A tryptophan in a loop near the end of the chain was the landmark of this site on a hemerythrin-like domain-containing protein from Sporocytophaga. The binder was a 92-residue helical minibinder. All structures and outcomes here came from computation, and none was checked at the bench.

Target sequence: MDFLKNEHHVIFELCYRIRVGLYQKVQTKRIKIYADLFYHEYLKPHFELEEQYIFSVFEKDNLLVKRAVSEHRKLKRLFENGDNIEGSLSLIEEVLEKHLRFEEHVLFTSLMEKTESKKILFIMPELNETLIEWPDKFWVN

Starting binder: MKEAAEKLVKAASNGEDSKKAASELYEAALKEMNSDPEEAKKILEEAIFKLAQAIVDYKGSDKSKVSKEQVEELAILLRALRKIDKKLKAAQ

Computed backbone of the complex, before any changes:
Amino acid sequence: MDFLKNEHHVIFELCYRIRVGLYQKVQTKRIKIYADLFYHEYLKPHFELEEQYIFSVFEKDNLLVKRAVSEHRKLKRLFENGDNIEGSLSLIEEVLEKHLRFEEHVLFTSLMEKTESKKILFIMPELNETLIEWPDKFWVN
Amino acid sequence: MKEAAEKLVKAASNGEDSKKAASELYEAALKEMNSDPEEAKKILEEAIFKLAQAIVDYKGSDKSKVSKEQVEELAILLRALRKIDKKLKAAQ
């Protein structure tokens, strides 16, 4: 479980960096370049591994899984929306933060009650690449 | 390596296709990291920063979108940067 919480910590950093950029009125495209790169290189693979390994442990039509998948798809649409970049970034940081809290406080709690959870978490691939070295550190002032 | 970085930034600043220049910089960075990884890191970070800035400054159309090709070019260069950083950290 620790590696999933570490991956969520990396994703919370994205939420923080978007929020700071919006609050400080950083050029929206500067924030968007980083957010898009993070989505394709880290967040999208994270969601795909959850859907492949974590969510498959739950019974068919589980309501927690349906909510999690729905939120993954909502976030995908927000990242792909090019018509209102500032509005989309604002929703992304709010929705993504709430989604991660739901997973950690509700979904993962239910996961740990399942008999097969330890086996699945043992074989699940870990993401170990991050965008910590992004040269345009717009969130630092 | 510096020539490849300058080509990339110039192409991006002029709104020209930068895919070949990005690939050339990637290969040059992987070669340079074997002899001078600190210099390779410095040049690559500056190139990525300038590429991102060129994308932000582009006014050819009223588009807020970052193209998929631009994201892929940045991703390739960041992968090279991560390889260099791993080499530097392993030497500490």
């Amino acid at each position: 479980m620790d590696f999933l919480k570490n991956e969520h910590h990396v994703i919370f950093e994205l939420c923080y960096r978007i929020r700071v950029g919006l609050y400080q009125k950083v050029q929206t495209k500067r924030i968007k370049i980083y957010a898009d790169l993070f989505y394709h290189e880290y967040l999208k693979p994270h969601f795909e591994l959850e859907e492949q390994y974590i969510f498959s442990v739950f019974e068919k039509d589980n309501l927690l899984v349906k909510r999690a998948v729905s939120e993954h798809r909502k976030l995908k649409r927000l990242f792909e929306n090019g018509d209102n970049i500032e509005g989309s970034l604002s929703l992304i940081e709010e929705v993504l933060e709430k989604h991660l809290r739901f997973e950690e406080h509700v979904l993962f709690t239910s996961l740990m009650e399942k008999t097969e959870s330890k086996k699945i978490l043992f074989i699940m691939p870990e993401l170990n690449e991050t965008l910590i070295e992004w040269p345009d550190k717009f969130w630092v002032n | 390596m510096k020539e490849a970085a300058e080509k990339l930034v110039k192409a991006a600043s002029n709104g020209e296709d930068s895919k070949k220049a990005a690939s050339e910089l990637y290969e040059a960075a992987l070669k340079e990291m074997n002899s001078d990884p600190e210099e390779a890191k410095k040049i690559l970070e500056e190139a990525i920063f300038k590429l991102a800035q060129a994308i932000v400054d582009y006014k050819g159309s009223d588009k807020s979108k970052v193209s998929k090709e631009q994201v892929e070019e940045l991703a390739i260069l960041l992968r090279a940067l991560r390889k260099i950083d791993k080499k530097l950290k392993a030497a500490q």

That tryptophan, Trp134, lay among the target's Glu133, Pro135 and Asp136, beside a helical surface running from Lys29 to Glu41. The binder met this site with its third and fourth helices and the loop between them. Each trial was compared with the incumbent, the best design up to that point.

In trial 1, with phenylalanine 49 swapped to aspartate, the binder was predicted to bind worse, and the starting design stayed. The ring, on helix 3, had rested against the target's Pro135 and Asp136, whereas aspartate only grazed Pro135. The swap probably gave up nonpolar packing while bringing a negative charge toward an acidic loop.

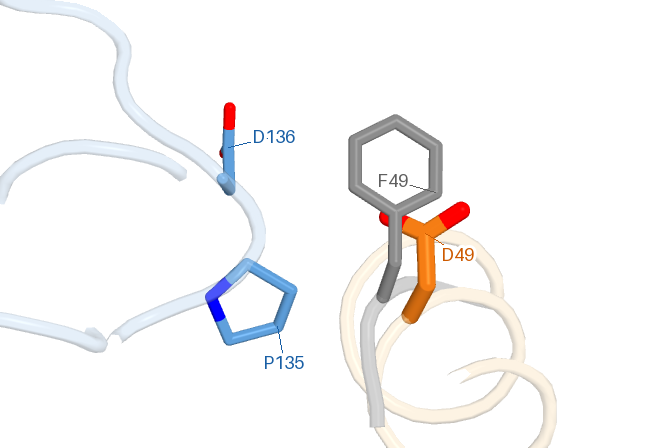
Phenylalanine 49 to aspartate near the target's Pro135 and Asp136, with the old side chain gray, the new one orange and target residues blue. Dashes in these pictures mark polar contacts in a single prediction; some don't hold up in repeat predictions, and the text doesn't count them.

Trial 2 swapped leucine 81 to arginine, and predicted affinity rose. On helix 4, leucine had hardly reached the target's Glu133. Arginine lay against it and hydrogen-bonded to the backbone of Thr130 and Glu133, plausibly because its long, positive side chain could reach the loop's carbonyl oxygens. The binder's Leu78 also shifted from Trp134 to Leu131. This design became the incumbent.

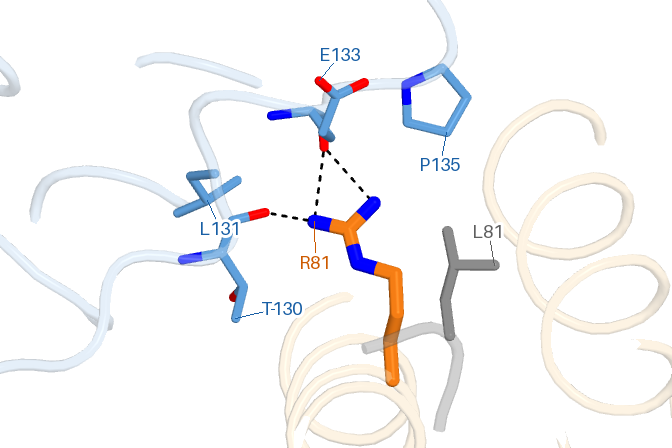
Leucine 81 to arginine, with the target's Thr130, Leu131, Glu133 and Pro135.

Trial 3 combined phenylalanine 49 to leucine, alanine 75 to isoleucine and arginine 81 to valine, and the variant was expected to bind far more weakly than the incumbent. Leu49 kept the ring's partners, and Ile75 on helix 4 touched the target's Leu37 as well as Glu41. Val81 had no lasting contact, making the lost backbone hydrogen bonds a likely, though not isolated, cause. The swaps were dropped.

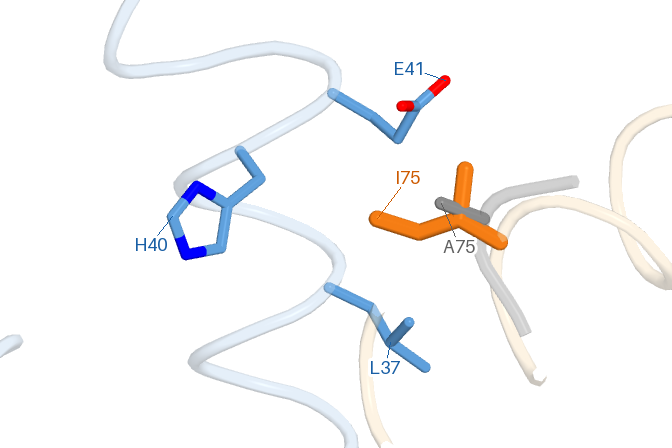
Alanine 75 to isoleucine, with the target's Leu37, His40 and Glu41.

With valine 56 swapped to leucine in trial 4, the modelled binder bound far worse and was rejected. Leucine kept this helix 3 position's contacts with the target's Lys29 and Arg30 and added Ile33, so the contacts did not explain the loss.

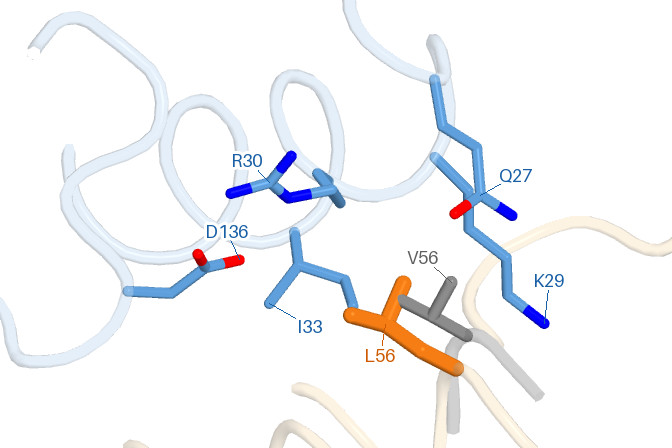
Valine 56 to leucine, with the target's Lys29, Arg30 and Ile33.

After trial 5 swapped valine 66 to tryptophan, computed affinity held about level, and the incumbent stayed. Both residues, in the binder's loop, leaned on the target's Lys29, Lys32 and Ile33, and tryptophan added a hydrogen bond to Asp36. Nearby contacts rearranged, with the binder's Ile55 losing Lys29 and Ile33, which may have cancelled any gain.

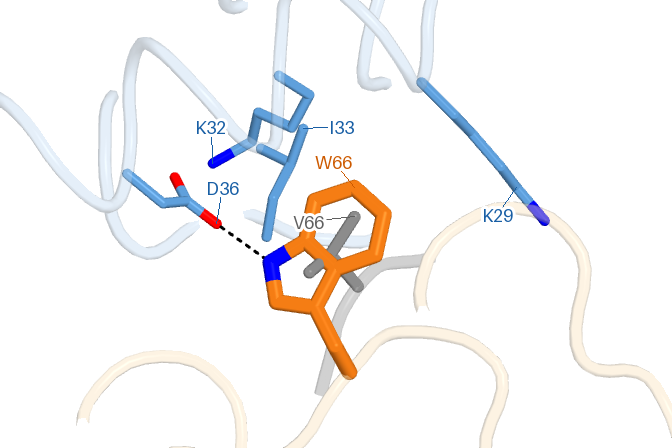
Valine 66 to tryptophan, with the target's Lys29, Lys32, Ile33 and Asp36.

The trial 6 variant, with alanine 75 to tryptophan, arginine 81 to histidine and aspartate 85 to glutamate, was expected to show far weaker binding and was discarded. No reliable pose emerged, so its contacts were unknown. All these swaps lay on helix 4. Tryptophan may have crowded the target's Glu41, and histidine may have fallen short of the loop backbone.

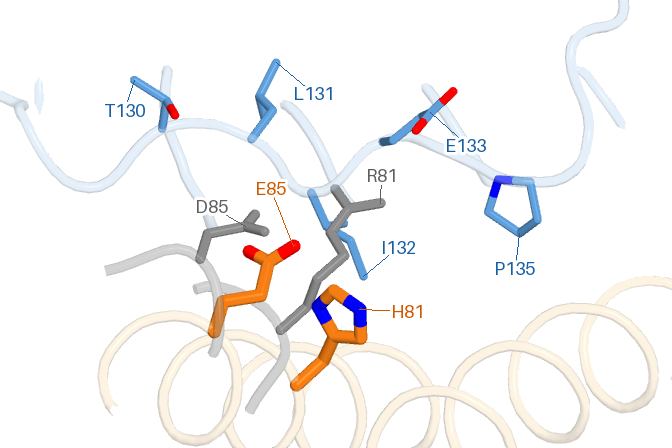
Arginine 81 to histidine and aspartate 85 to glutamate, with the target's Thr130 through Glu133 and Pro135.

In trial 7, with lysine 65 to arginine, glutamate 72 to glutamine and alanine 75 to serine in place, the binder was predicted to bind about the same. Loop residue 65 traded a backbone hydrogen bond with the target's Lys29 for a bond to the Gly82 backbone and a salt bridge with Asp83. Ser75 hydrogen-bonded to Glu41, while position 72 stayed clear of the target. Exposed polar pairs compete with water, which perhaps limited their value. None of the swaps was kept.

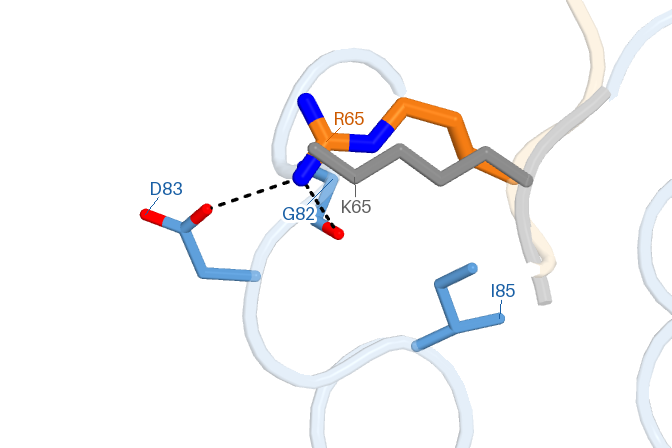
Lysine 65 to arginine, with the target's Gly82, Asp83 and Ile85.

Trial 8 swapped alanine 4 to glutamate, serine 64 to glycine and arginine 82 to phenylalanine, and predicted affinity increased. On helix 4, Phe82 covered the target's Asn128 as well as Thr130, which arginine had already touched. Gly64 loosened the binder loop's contact with Ile85, position 4 on helix 1 remained off the interface, and the binder's Ala52 regained Trp134. Broader ring packing or a more flexible loop could have helped, but the effects were not separated. All three swaps joined Arg81 in the new incumbent.

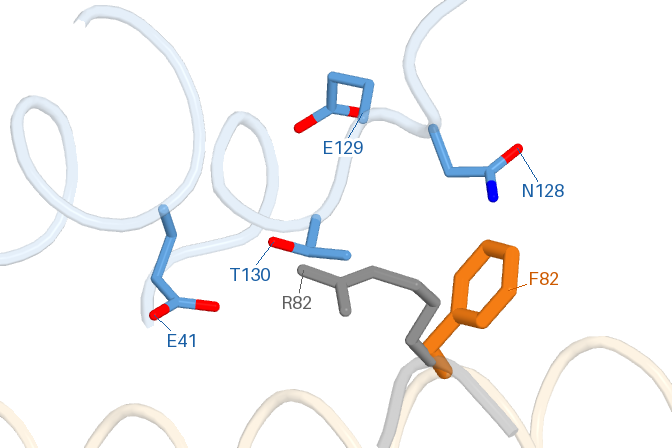
Arginine 82 to phenylalanine, with the target's Glu41, Asn128, Glu129 and Thr130.

Trial 9's variant, carrying alanine 21 to aspartate, serine 35 to threonine and arginine 81 to methionine, was expected to bind far more weakly and was set aside. The pose shifted, and Met81 kept none of arginine's hold on the target loop. Positions 21 and 35, on helix 2, had no steady contact before or after, so any effect of theirs was presumably indirect.

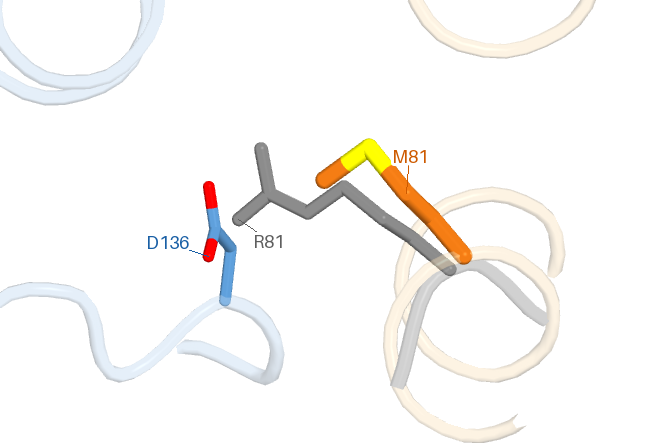
Arginine 81 to methionine near the target's Asp136, with the old binder laid onto the new pose.

With arginine 81 swapped to proline in trial 10, the modelled binder bound far worse, leaving the incumbent in place. The bonds to the target's Thr130 and Glu133 vanished, and the binder's Leu78 moved from Leu131 back to Trp134. Proline cannot donate hydrogen bonds and may also have distorted helix 4.

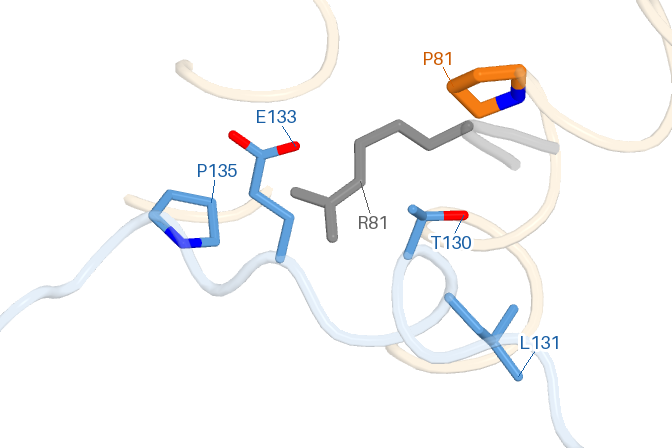
Arginine 81 to proline, with the target's Thr130, Leu131, Glu133 and Pro135.

Trial 11 swapped isoleucine 48 to leucine, and computed affinity was little changed. This helix 3 position kept the target's Pro135 but lost Trp134, which the binder's Ala52 and Leu74 still covered. Either nonpolar shape seemed adequate, and the incumbent kept isoleucine.

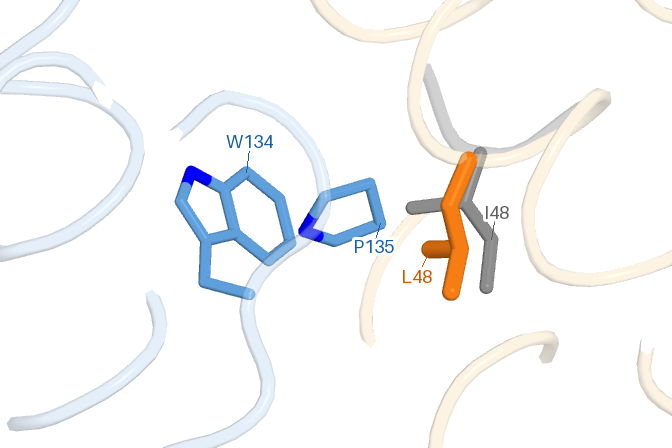
Isoleucine 48 to leucine, with the target's Trp134 and Pro135.

Trial 12 combined glutamate 45 to leucine, phenylalanine 49 to leucine and valine 56 to isoleucine, all on helix 3. Binding was expected to be on par with the incumbent, which stayed. Leu45 settled against the target's Pro135, which glutamate had only brushed, Leu49 preserved the ring's contacts, and Ile56 kept Arg30 while exchanging Lys29 for Ile33. Isoleucine branches next to the backbone as valine does, perhaps explaining why it was tolerated where leucine was not, although the other swaps could have masked a cost.

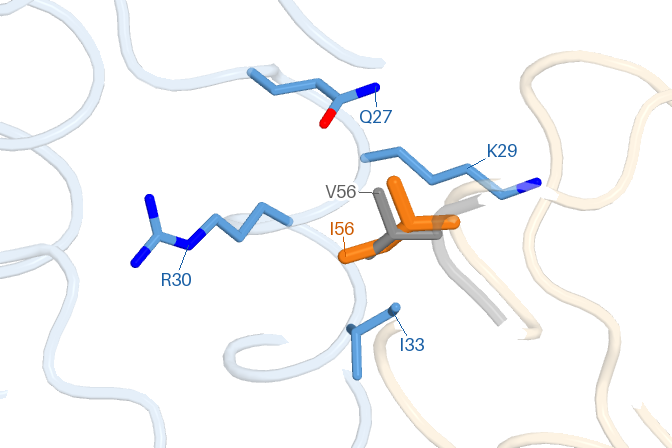
Valine 56 to isoleucine, with the target's Gln27, Lys29, Arg30 and Ile33.

In trial 13, with tyrosine 58 to phenylalanine, valine 66 to lysine and leucine 74 to tryptophan, the binder was predicted to bind far worse and was dropped. It gave no trustworthy pose. Tyr58, in the loop, had only skimmed the target's Lys29, but Val66 had lain against Lys29 and Ile33, and Leu74 on helix 4 against Leu37 and Trp134. Charge repulsion at 66 and crowding at 74 were both plausible.

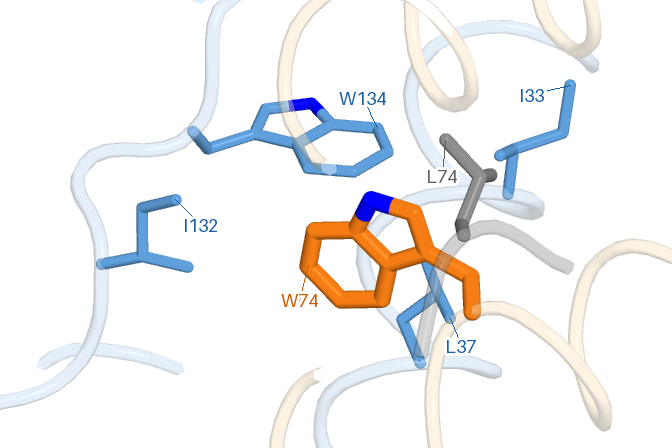
Leucine 74 to tryptophan, with the target's Ile33, Leu37, Ile132 and Trp134.

Trial 14 swapped glutamate 45 to proline, and predicted affinity fell sharply, so the incumbent stood. The binder took a different pose, with Pro45 off the target. Glutamate had scarcely touched the target's Pro135, so disruption of helix 3 seemed likelier than a lost contact.

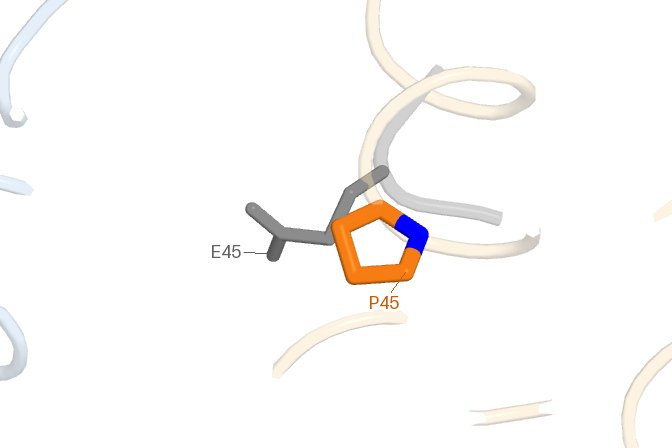
Glutamate 45 to proline, with the old binder laid onto the new pose and no target residue close enough to draw.

The trial 15 variant, arginine 81 to methionine alone, was expected to bind more weakly and was not kept. Methionine only brushed the target's Glu133 and lost the backbone hydrogen bonds, suggesting that length could not replace arginine's charged tip. The drop was milder than in trial 9, hinting that the helix 2 swaps had added to that loss.

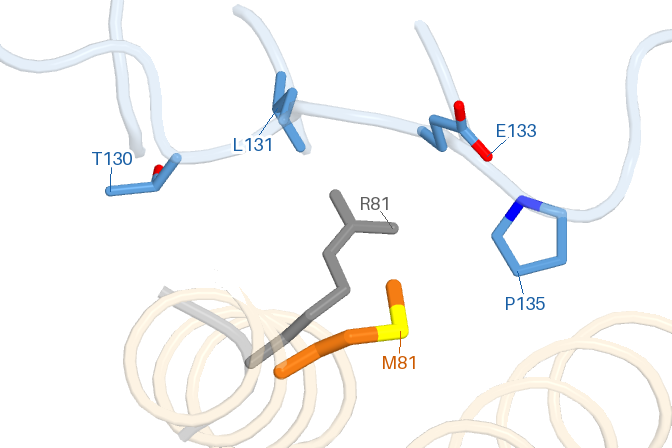
Arginine 81 to methionine, with the target's Thr130, Leu131, Glu133 and Pro135.

With tyrosine 58 to serine, lysine 65 to arginine and arginine 81 to glutamate in trial 16, the modelled binder bound far worse and was rejected. Position 58 still just grazed the target's Lys29, and Arg65 bonded to the Gly82 backbone in place of Lys29. Glu81 lost the loop hydrogen bonds and put a negative charge near Glu133, making it the likeliest contributor.

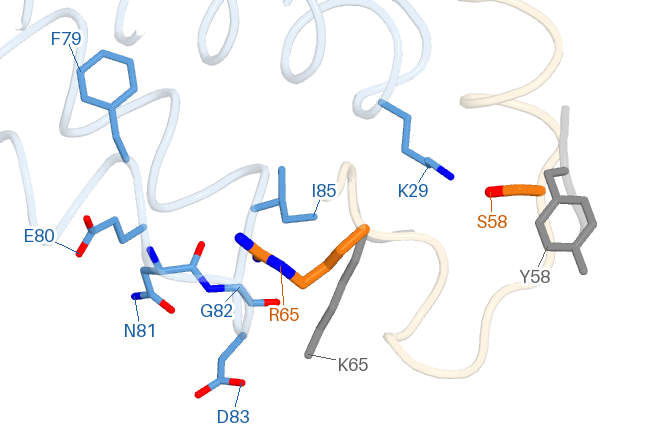
Lysine 65 to arginine and tyrosine 58 to serine, with the target's Lys29, Gly82, Asp83 and Ile85.

After trial 17 swapped arginine 81 to asparagine, computed affinity decreased greatly, and the incumbent remained. Asparagine can donate hydrogen bonds, yet it made only glancing contact with the target's Glu133. It was probably too short to reach the backbone, and it lacked arginine's charge.

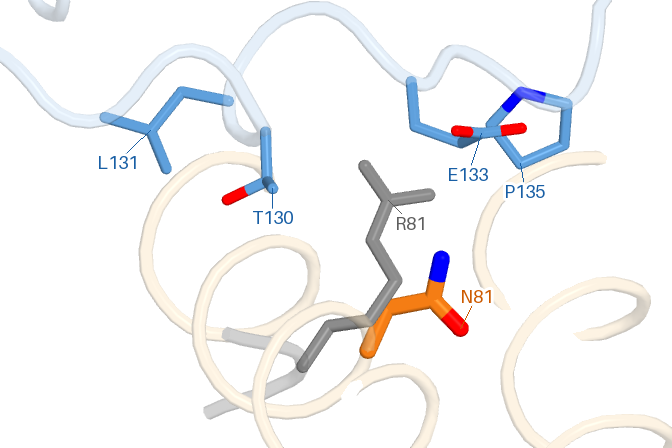
Arginine 81 to asparagine, with the target's Thr130, Leu131, Glu133 and Pro135.

The best design overall came from trial 8 and carried alanine 4 to glutamate, serine 64 to glycine, leucine 81 to arginine and arginine 82 to phenylalanine. It was predicted to bind far better than the start, with a confidently modelled interface.

Final binder: MKEEAEKLVKAASNGEDSKKAASELYEAALKEMNSDPEEAKKILEEAIFKLAQAIVDYKGSDKGKVSKEQVEELAILLRARFKIDKKLKAAQ

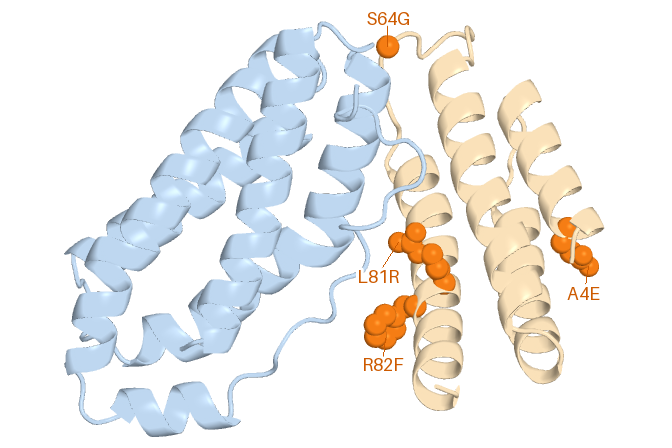
The whole final complex, with the target pale blue, the binder pale orange and side chains that differ from the start as orange spheres.

Above all, the predictions favored arginine at binder position 81, reaching the target backbone at Thr130 and Glu133. Every design with something else there fared worse. They also favored nonpolar residues at binder positions 48, 49 and 52 over Trp134 and Pro135, and valine or possibly isoleucine at 56 beside Arg30. The best design set Ile55 and Val66 against the target's Ile33, placed Val71, Leu74 and Leu78 on Leu37, and paired Arg79 with Glu41. Its Phe82 lay over Asn128 and Thr130, though that swap was never tried alone.

Extra polar bonds from positions 65, 66 and 75 brought no net predicted gain. The predictions argued against acidic residues at 49 or 81, proline at 45 or 81, leucine at 56 and, less certainly, tryptophan at 74 or 75 and lysine at 66.